# Reshaping a nanobody surface against an Aspergillus kinase-like domain

The surface covered here is a short strand and the loop leading into it, where greasy side chains sit among charged ones. It belongs to a fungal-type protein kinase domain-containing protein from Aspergillus, and the binder is a nanobody. Every structure and every binding outcome below comes from a structure prediction model; nothing has been measured.

Target sequence: MAPNPASAFSRLIALLSALRAVTPHSTESPVSILWTNICIVFFPLASGFKFYNKQTVRHPNQEVDCVILQVSAVTSSFTDPQEKVIRIMQCKRPSKDTPEWESARAQLAQYCEGNANRTSRIFGATAIGTKVRFWRYDHLILAPLIPEVDTCDFVDGNSGYQAERCLEYIRGTGWDWAQSGVRLPSGGEGGSD

Starting nanobody: QVKLEESGGGSVQAGGSLRLSCAASGHTYRILGMGWFRQVPGKEREGVARITTEKGLKWYADSVRDRFTISQDNAKNTVYLQMNSLKLEDTAIYYCTLVLEKDPRNPRPYEVWGQGTQVTVSS

Modelled complex:
């Protein structure tokens, strides 16, 4: 299937190379390289973003368990810069194991709780290999970023491009999400489907 | 259709206490969490407290931490907010919130909001 010509993977050969280095039997290292470079492309320092990564290990063998990638947005004030964490992500090596997705979601929720540091809203992501799920964290509740979109895969032309749309949405709205809540409809009516 | 019955609001002097209750009834999807937001007229609404139903994790706004306590009775689908040491700035309309999930296989959680209950704190 031809890739979307607007995709970053169609325009940036080094990003495509990082994607192709991830195979079903990859260790964490190719996955970490892929997602680090995705972060560089979608959350550039020149646009007021910075990120932090950290590896976690399993005891006792010290094998890498996952990589945490955190993005902050920073205001352009040099005299009083403000910053907010806008996205926390967990990446793991490729796996076919369905319970790994629930484990990843649970770990993401814990990172959101700990990193919220009194903030109530952060976007999230869980990745296993080239596959990713996007989340929004809102006052202890982790919900899918886009209803009806479950797993995106960068090797798939359609869902891979959808993942890029999700990353752009997070870049564009992450500050406002961290700062603002859902406003009530006029008249105080309850929520609905 | 889910309905929320809110009670426990009213007027109290600063330093006093109130206890808010919110009971959910009607069509019952899986409840992920329950809590309160509040709104002072002319300002944006803000979160006050939330509790998750499965693990009982609690979140509080910094302005109410150590003074308010959220708790739940899952058998009655009811959430409680004990508000102690009330201050003038706690004066607001308090909205009960409920987070529902229709289908865990295609999760799309959504919030249901109560009509609101007035809490007024006077000196």
């Amino acid at each position: 299937m031809a890739p979307n010509p607007a995709s970053a993977f169609s325009r940036l050969i080094a990003l495509l190379s990082a994607l192709r280095a991830v195979t079903p039997h990859s260790t964490e290292s190719p996955v970490s390289i892929l997602w680090t470079n995705i972060c560089i492309v979608f959350f550039p320092l020149a646009s007021g973003f910075k990120f932090y990564n950290k590896q976690t290990v399993r005891h006792p063998n010290q094998e890498v368990d996952c990589v945490i990638l955190q993005v902050s947005a920073v205001t352009s004030s040099f005299t009083d810069p403000q910053e907010k964490v806008i996205r926390i992500m967990q990446c793991k090596r490729p796996s076919k194991d369905t319970p790994e997705w629930e484990s990843a979601r649970a770990q993401l929720a814990q990172y959101c709780e700990g990193n919220a540091n009194r903030t109530s809203r952060i976007f999230g992501a869980t990745a296993i290999g080239t596959k990713v799920r996007f989340w929004r964290y809102d006052h202890l509740i982790l919900a899918p970023l886009i209803p009806e979109v479950d797993t995106c895969d960068f090797v798939d032309g359609n869902s891979g491009y959808q993942a890029e749309r999700c990353l752009e949405y997070i870049r564009g709205t992450g500050w406002d999400w961290a700062q603002s809540g859902v406003r009530l409809p006029s008249g105080g009516e309850g929520g609905s489907d | 259709q889910v309905k929320l019955e809110e009670s426990g609001g009213g007027s109290v002097q600063a330093g006093g206490s109130l206890r808010l209750s919110c009971a959910a009834s009607g069509h019952t999807y899986r409840i992920l969490g329950m809590g309160w937001f509040r709104q002072v007229p002319g300002k944006e609404r803000e979160g006050v407290a939330r509790i998750t139903t499965e693990k009982g994790l609690k979140w509080y706004a910094d302005s109410v931490r150590d003074r308010f306590t959220i708790s739940q009775d899952n058998a009655k689908n009811t959430v409680y907010l004990q508000m102690n040491s009330l201050k003038l700035e706690d004066t607001a309309i308090y909205y009960c919130t409920l987070v529902l999930e229709k289908d865990p296989r295609n999760p799309r959680p959504y919030e249901v909001w109560g009509q609101g209950t007035q809490v007024t704190v006077s000196s």

Residues are numbered sequentially along each chain, not by an antibody scheme. In the starting pose, the binder's Leu32 (CDR1) and Val99 (CDR3) pack on the target's Ile141, while Pro109 (CDR3) rests on Ala143 and Pro144. From CDR2, Thr52 and Trp59 cover Leu140, and Arg50 hydrogen-bonds to the backbone of Asp138. At the edge, the binder's Asp62 forms a salt bridge with the target's Arg118. This starting design is the first reference, and a mutant replaces it only if it is predicted to bind better.

## P107G in the starting design

P107G, in CDR3, is predicted to be affinity-reducing. In the reference, Pro107 makes only marginal contact with the target's Pro144. The model does not place Gly107 with confidence, so its new contacts cannot be read. Glycine has no side chain to offer a greasy neighbor, which may contribute to the loss. The starting design remains the reference.

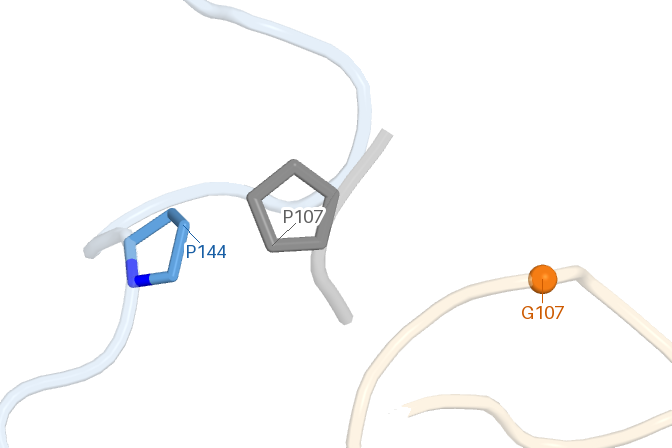
Close-up of P107G laid onto the earlier design's pose, with the old side chain in gray, the new one in orange and the target's Pro144 in blue. In every panel, a dashed line is a polar contact in that particular model; some don't hold up in repeat predictions, and the text doesn't count them.

## L57F with V99A

It is L57F (CDR2) together with V99A (CDR3) that is being evaluated, and the resulting mutant is predicted to be a far looser binder than the reference. Leu57 lightly touches the target's Glu113 and Leu140, while Val99 packs on Ile141. Neither replacement is confidently placed. Alanine is smaller than valine and would probably fill less space against Ile141, but the two changes come together and the blame cannot be divided. The reference stays as it was.

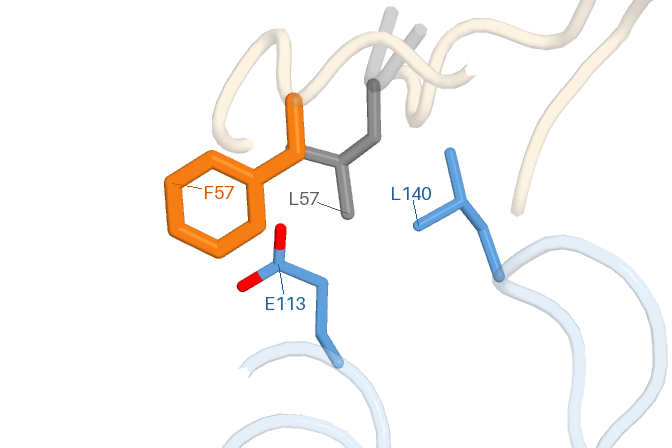
Close-up of L57F beside the target's Glu113 and Leu140.

## K58T

Where K58T is made in CDR2, the binder's predicted affinity climbs. Lys58 only grazes the target's Leu140, and Thr58 does the same. Elsewhere, the binder's Asp62 loses its salt bridge with the target's Arg118, and Pro109 now packs on Ile141 rather than Pro144. None of this clearly explains a gain, since a favorable charge pair disappears along the way. The mutant becomes the new reference, so Thr58 is carried forward.

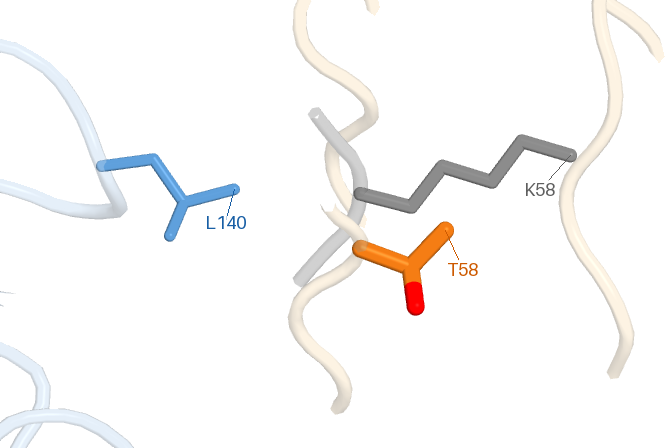
Close-up of K58T beside the target's Leu140.

## P107G with Thr58 in place

The bottom line on P107G in this new background is much poorer predicted binding. Pro107 now has more to lose than it did in the starting design, because it packs on the target's Arg105 and Trp135. Gly107 is again not confidently placed. The likely cost is the proline side chain's contact with those two large residues, which glycine cannot replace. Pro107 therefore stays, and the K58T mutant is still the reference.

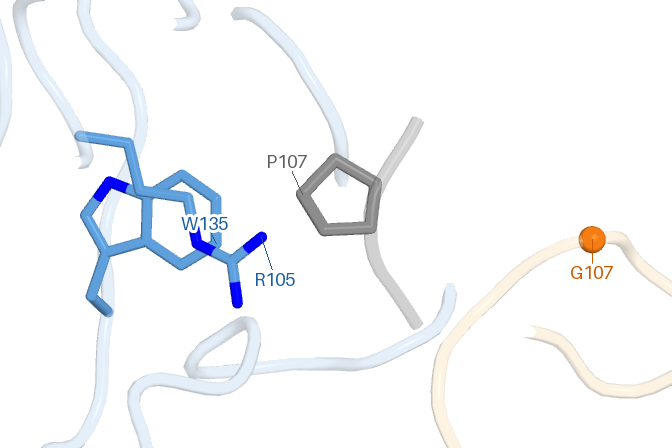
Close-up of P107G laid onto the earlier design's pose, beside the target's Arg105 and Trp135.

## P109V

With P109V, in CDR3, the mutant is computed to be likely tighter than the reference. Pro109 packs on the target's Ile141 and Ala143; Val109 packs on Ala143 and Pro144, so a greasy contact is kept but moved along the strand. Nearby, the binder's Arg108 gives up a hydrogen bond to the backbone of Pro147 and gains a salt bridge with Glu148, while Pro104 packs on Glu102. There are costs too: Pro107 no longer packs on the target's Arg105, and the binder's Arg30 comes close to that same like-charged residue. The new salt bridge may help to outweigh them. Val109 is carried forward in the new reference.

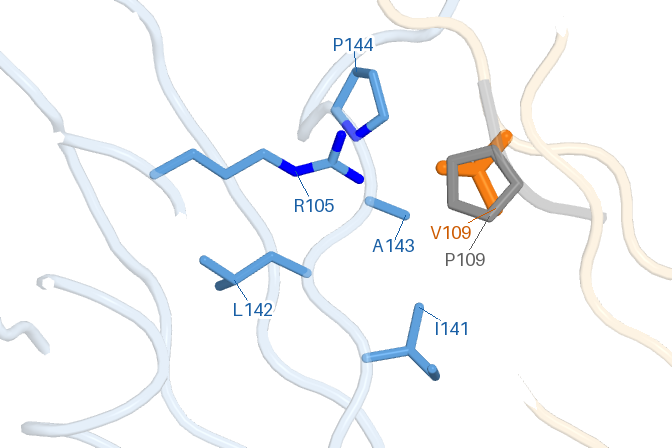
Close-up of P109V beside the target's Ile141, Ala143 and Pro144.

## R105K

R105K, in CDR3, is predicted to be affinity-neutral. The binder's Arg105 packs on the target's Thr98, and Lys105 does the same. The one other difference is that the binder's Arg30 no longer sits close to the target's Arg105. Both side chains at this position are long and positively charged, which probably explains why the exchange matters so little. With no gain to carry forward, the reference keeps Arg105.

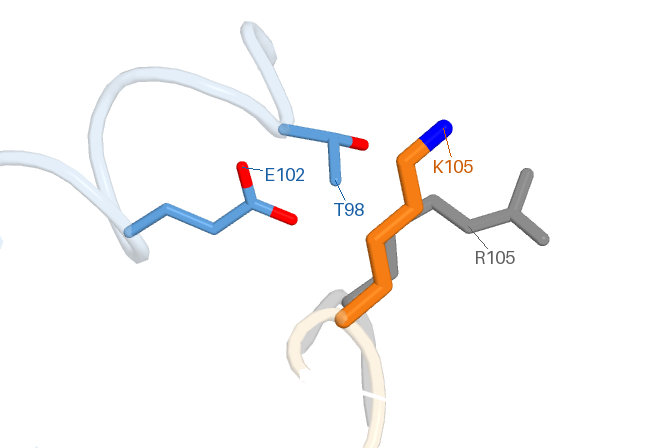
Close-up of R105K beside the target's Thr98 and Glu102.

## N106T with P107G

It is N106T and P107G, neighbors in CDR3, that are being evaluated together, and the resulting mutant is predicted to bind the target more tightly than the reference. Asn106 barely reaches the target's Asp150, and Pro107 packs on Trp135. After the change, the backbones of Thr106 and Gly107 both hydrogen-bond to the target's Arg133.

The whole pose shifts as well. The binder's Arg50 trades its hydrogen bond to the backbone of His139 for a salt bridge with Asp138, and Leu32 moves from Ile141 to the target's Arg105. Less favorably, the binder's Glu101 comes close to the like-charged Glu102. P107G has been predicted to weaken binding twice on its own, but both times with Pro109 rather than Val109, and N106T has not been tried alone. The gain therefore belongs to the combination. Both changes enter the new reference.

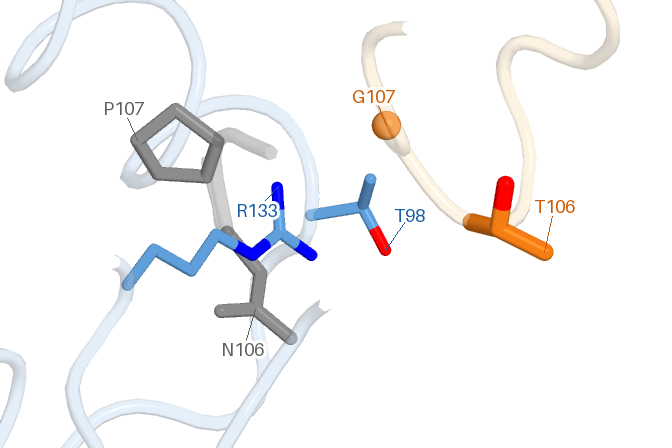
Close-up of N106T and P107G, with the old binder laid onto the new pose, beside the target's Thr98 and Arg133.

## L57W

Where L57W is made in CDR2, the modelled affinity slips. Leu57 lightly touches the target's Glu113 and Leu140, whereas Trp57 packs on Glu113. The pose shifts with it: Arg50 loses its salt bridge with Asp138 and returns to the backbone of His139, and Leu32 leaves the target's Arg105. Phe37 and Trp59 gain packing on His139 and Ser120. Tryptophan is much bulkier than leucine, and accommodating it may be what disturbs the better-placed contacts. Leu57 stays in the reference.

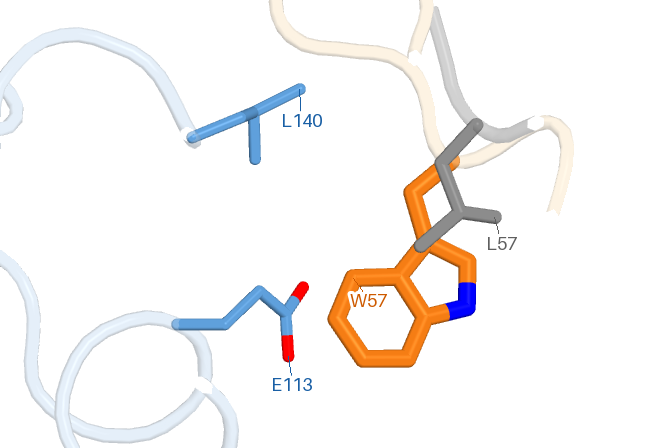
Close-up of L57W beside the target's Glu113 and Leu140.

## T52L

The bottom line on T52L, also in CDR2, is poorer predicted binding. Thr52 packs on the target's Leu140, but Leu52 only brushes Leu140 and Ile141. The binder's Arg108 gains a salt bridge with Asp150, while its Arg30 again comes near the like-charged Arg105 of the target. The extra greasy bulk apparently does not turn into better packing here. The reference is unchanged.

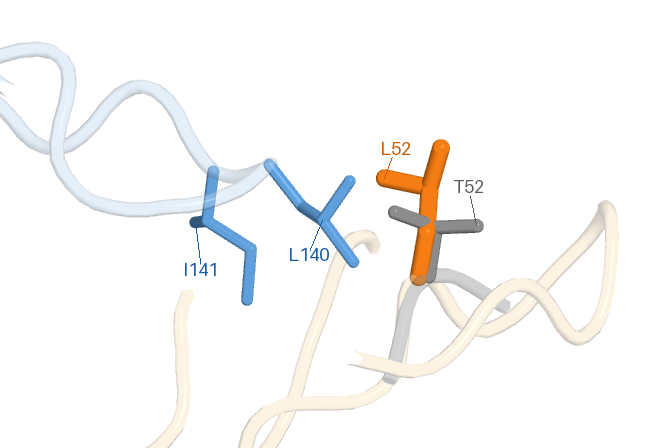
Close-up of T52L beside the target's Leu140 and Ile141.

## G107P

With G107P, which restores the original proline while keeping Thr106 and Val109, the mutant is computed to be likely looser than the reference. The backbone hydrogen bond from Gly107 to the target's Arg133 is gone, and Pro107 packs on Trp135 and Pro144 instead. The pose shifts too, and Arg50 again exchanges its salt bridge with Asp138 for the backbone of His139. Losing that charge pair plausibly outweighs the added packing. This mutant isolates position 107: with Thr106 and Val109 present, glycine is the favored residue. It stays in the reference.

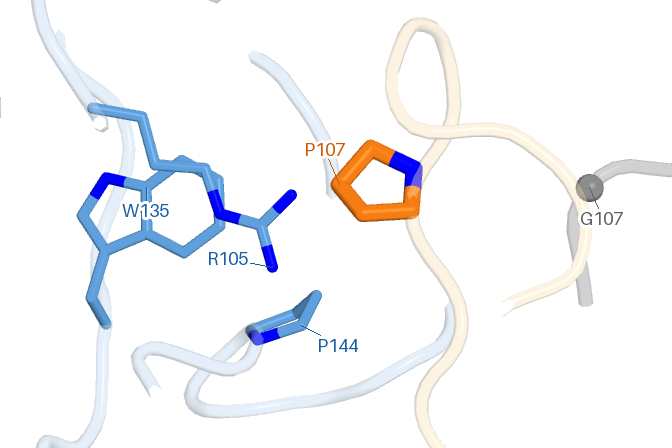
Close-up of G107P, with the old binder laid onto the new pose, beside the target's Arg105, Trp135 and Pro144.

## L57S with V109E

L57S in CDR2 and V109E in CDR3, made together, are predicted to be strongly affinity-reducing. Leu57 touches the target's Glu113 and Leu140 only lightly, while Val109 packs on Trp135 and Pro144. Neither new side chain is confidently placed. A charged glutamate is probably a poor match for the greasy surface that valine covers, though the pairing leaves each change's share unknown. The reference keeps both original residues.

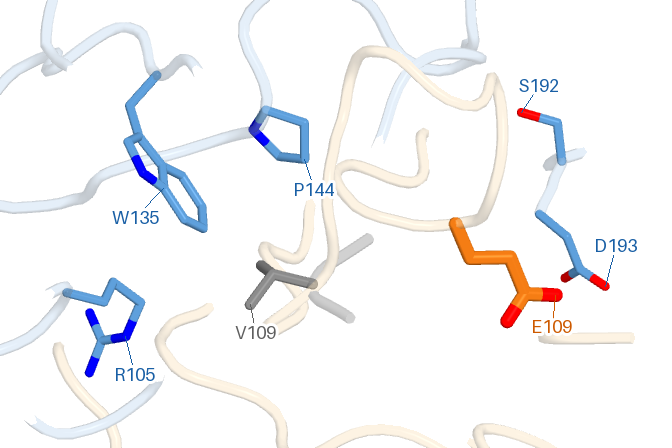
Close-up of V109E laid onto the earlier design's pose, beside the target's Trp135 and Pro144.

## L57I

It is L57I that is being evaluated next, and the resulting mutant is predicted to be a looser binder than the reference. On paper the contacts look better: Ile57 packs on the target's Leu140, which Leu57 merely touches, and the binder's Arg108 gains a salt bridge with Asp150. The contacts do not explain the loss. Leu57 remains in the reference.

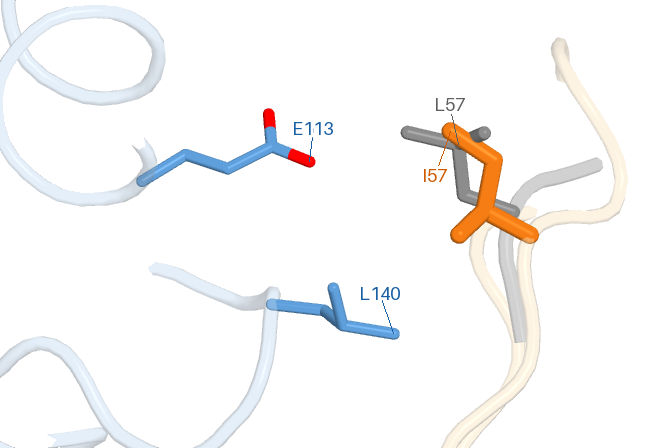
Close-up of L57I beside the target's Glu113 and Leu140.

## L32Q

Where L32Q is made in CDR1, the predicted affinity falls sharply. Leu32 packs on the target's Arg105. Gln32 keeps that packing and adds a hydrogen bond to the same residue, while Val109 also comes to pack on it. Nothing in these contacts accounts for so large a drop, which is a reminder that an added hydrogen bond need not mean better binding. Leu32 stays.

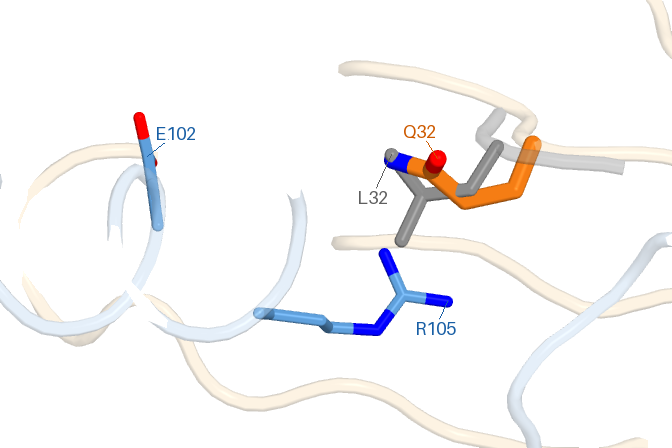
Close-up of L32Q beside the target's Glu102 and Arg105.

## T58F

The bottom line on T58F is poorer predicted binding. Thr58 barely meets the target's Leu140, and Phe58 does no better despite its large aromatic ring. That added greasy surface seems to find no partner, which may be why it does not pay. Thr58 is kept in the reference.

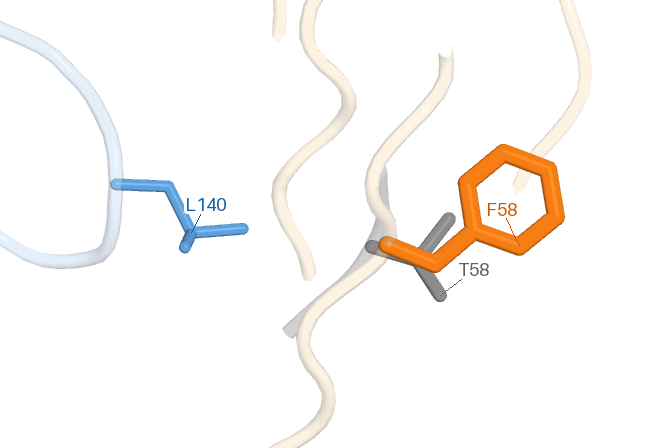
Close-up of T58F beside the target's Leu140.

## R108N

With R108N, in CDR3, the mutant is computed to be likely looser than the reference. Arg108 hydrogen-bonds to the backbone of Pro147 and packs on Asp150. Asn108 still packs on Asp150 and hydrogen-bonds to both it and Arg133, but it loses the link to Pro147. Asparagine is also neutral, so the likely cost is the positive charge beside an acidic residue. The reference keeps Arg108.

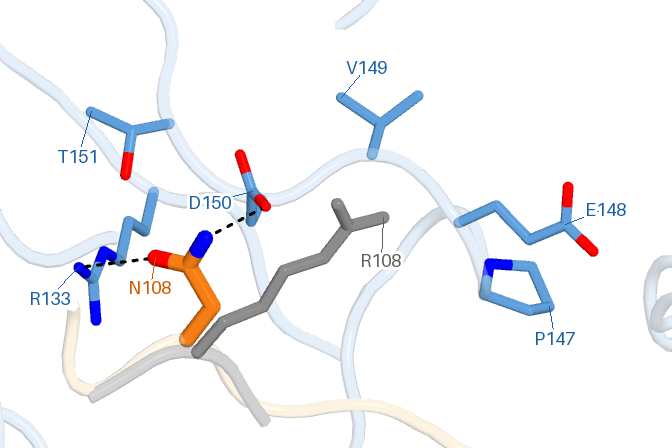
Close-up of R108N beside the target's Arg133, Pro147 and Asp150.

## The design that remains

The best design overall is the reference set by N106T with P107G, which also carries K58T and P109V. It is predicted to bind far better than the starting nanobody.

Final sequence: QVKLEESGGGSVQAGGSLRLSCAASGHTYRILGMGWFRQVPGKEREGVARITTEKGLTWYADSVRDRFTISQDNAKNTVYLQMNSLKLEDTAIYYCTLVLEKDPRTGRVYEVWGQGTQVTVSS

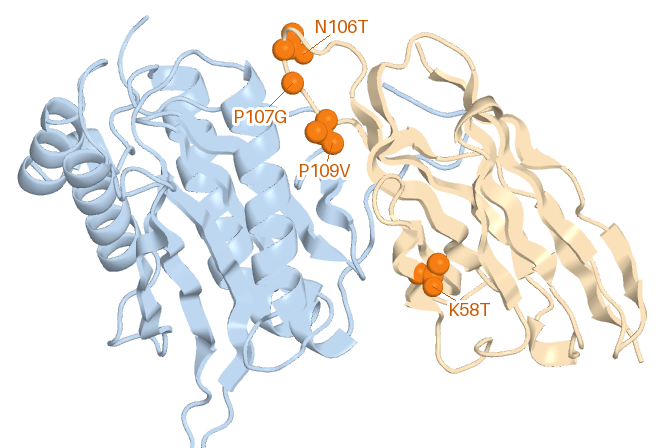
The whole final complex, with the target in pale blue, the binder in pale orange and the side chains that differ from the start as orange spheres.

## What this target wants from a binder

The predictions favor a greasy center with charges matched around it. Val109 covers the target's Trp135 and Pro144, where valine is preferred to proline; glutamate looks unsuitable, though it was tried only alongside L57S. Val99 sits on Ile141, and trimming it looks risky, though that too was tested only in a pair. Leu32 should stay greasy, since glutamine is predicted to be very costly.

In CDR2, the predictions favor keeping Thr52 against Leu140 and a small threonine at position 58, where both lysine and phenylalanine do worse. Leu57 is best left alone: tryptophan and isoleucine each weaken predicted binding, and phenylalanine and serine appear only in losing pairs.

Around the rim, positive charge suits the acidic residues. Arg50 pairs with Asp138, and Arg108 lies beside Asp150, where neutral asparagine is disfavored. Position 105 accepts arginine or lysine equally well. Glu111 pairs with the target's Arg136 in the final pose, but neither it nor Arg50 has been varied. Glu101, close to the like-charged Glu102, is a possible weak spot that also remains untested.

Position 107 shows how much context matters. Glycine is predicted to hurt in the earlier backgrounds, yet to help once Thr106 and Val109 are present, when the loop's backbone bonds to Arg133. The broader advice is to avoid bulk that finds no partner, to keep charge away from the greasy center, and to retest a rejected change when its neighbors change.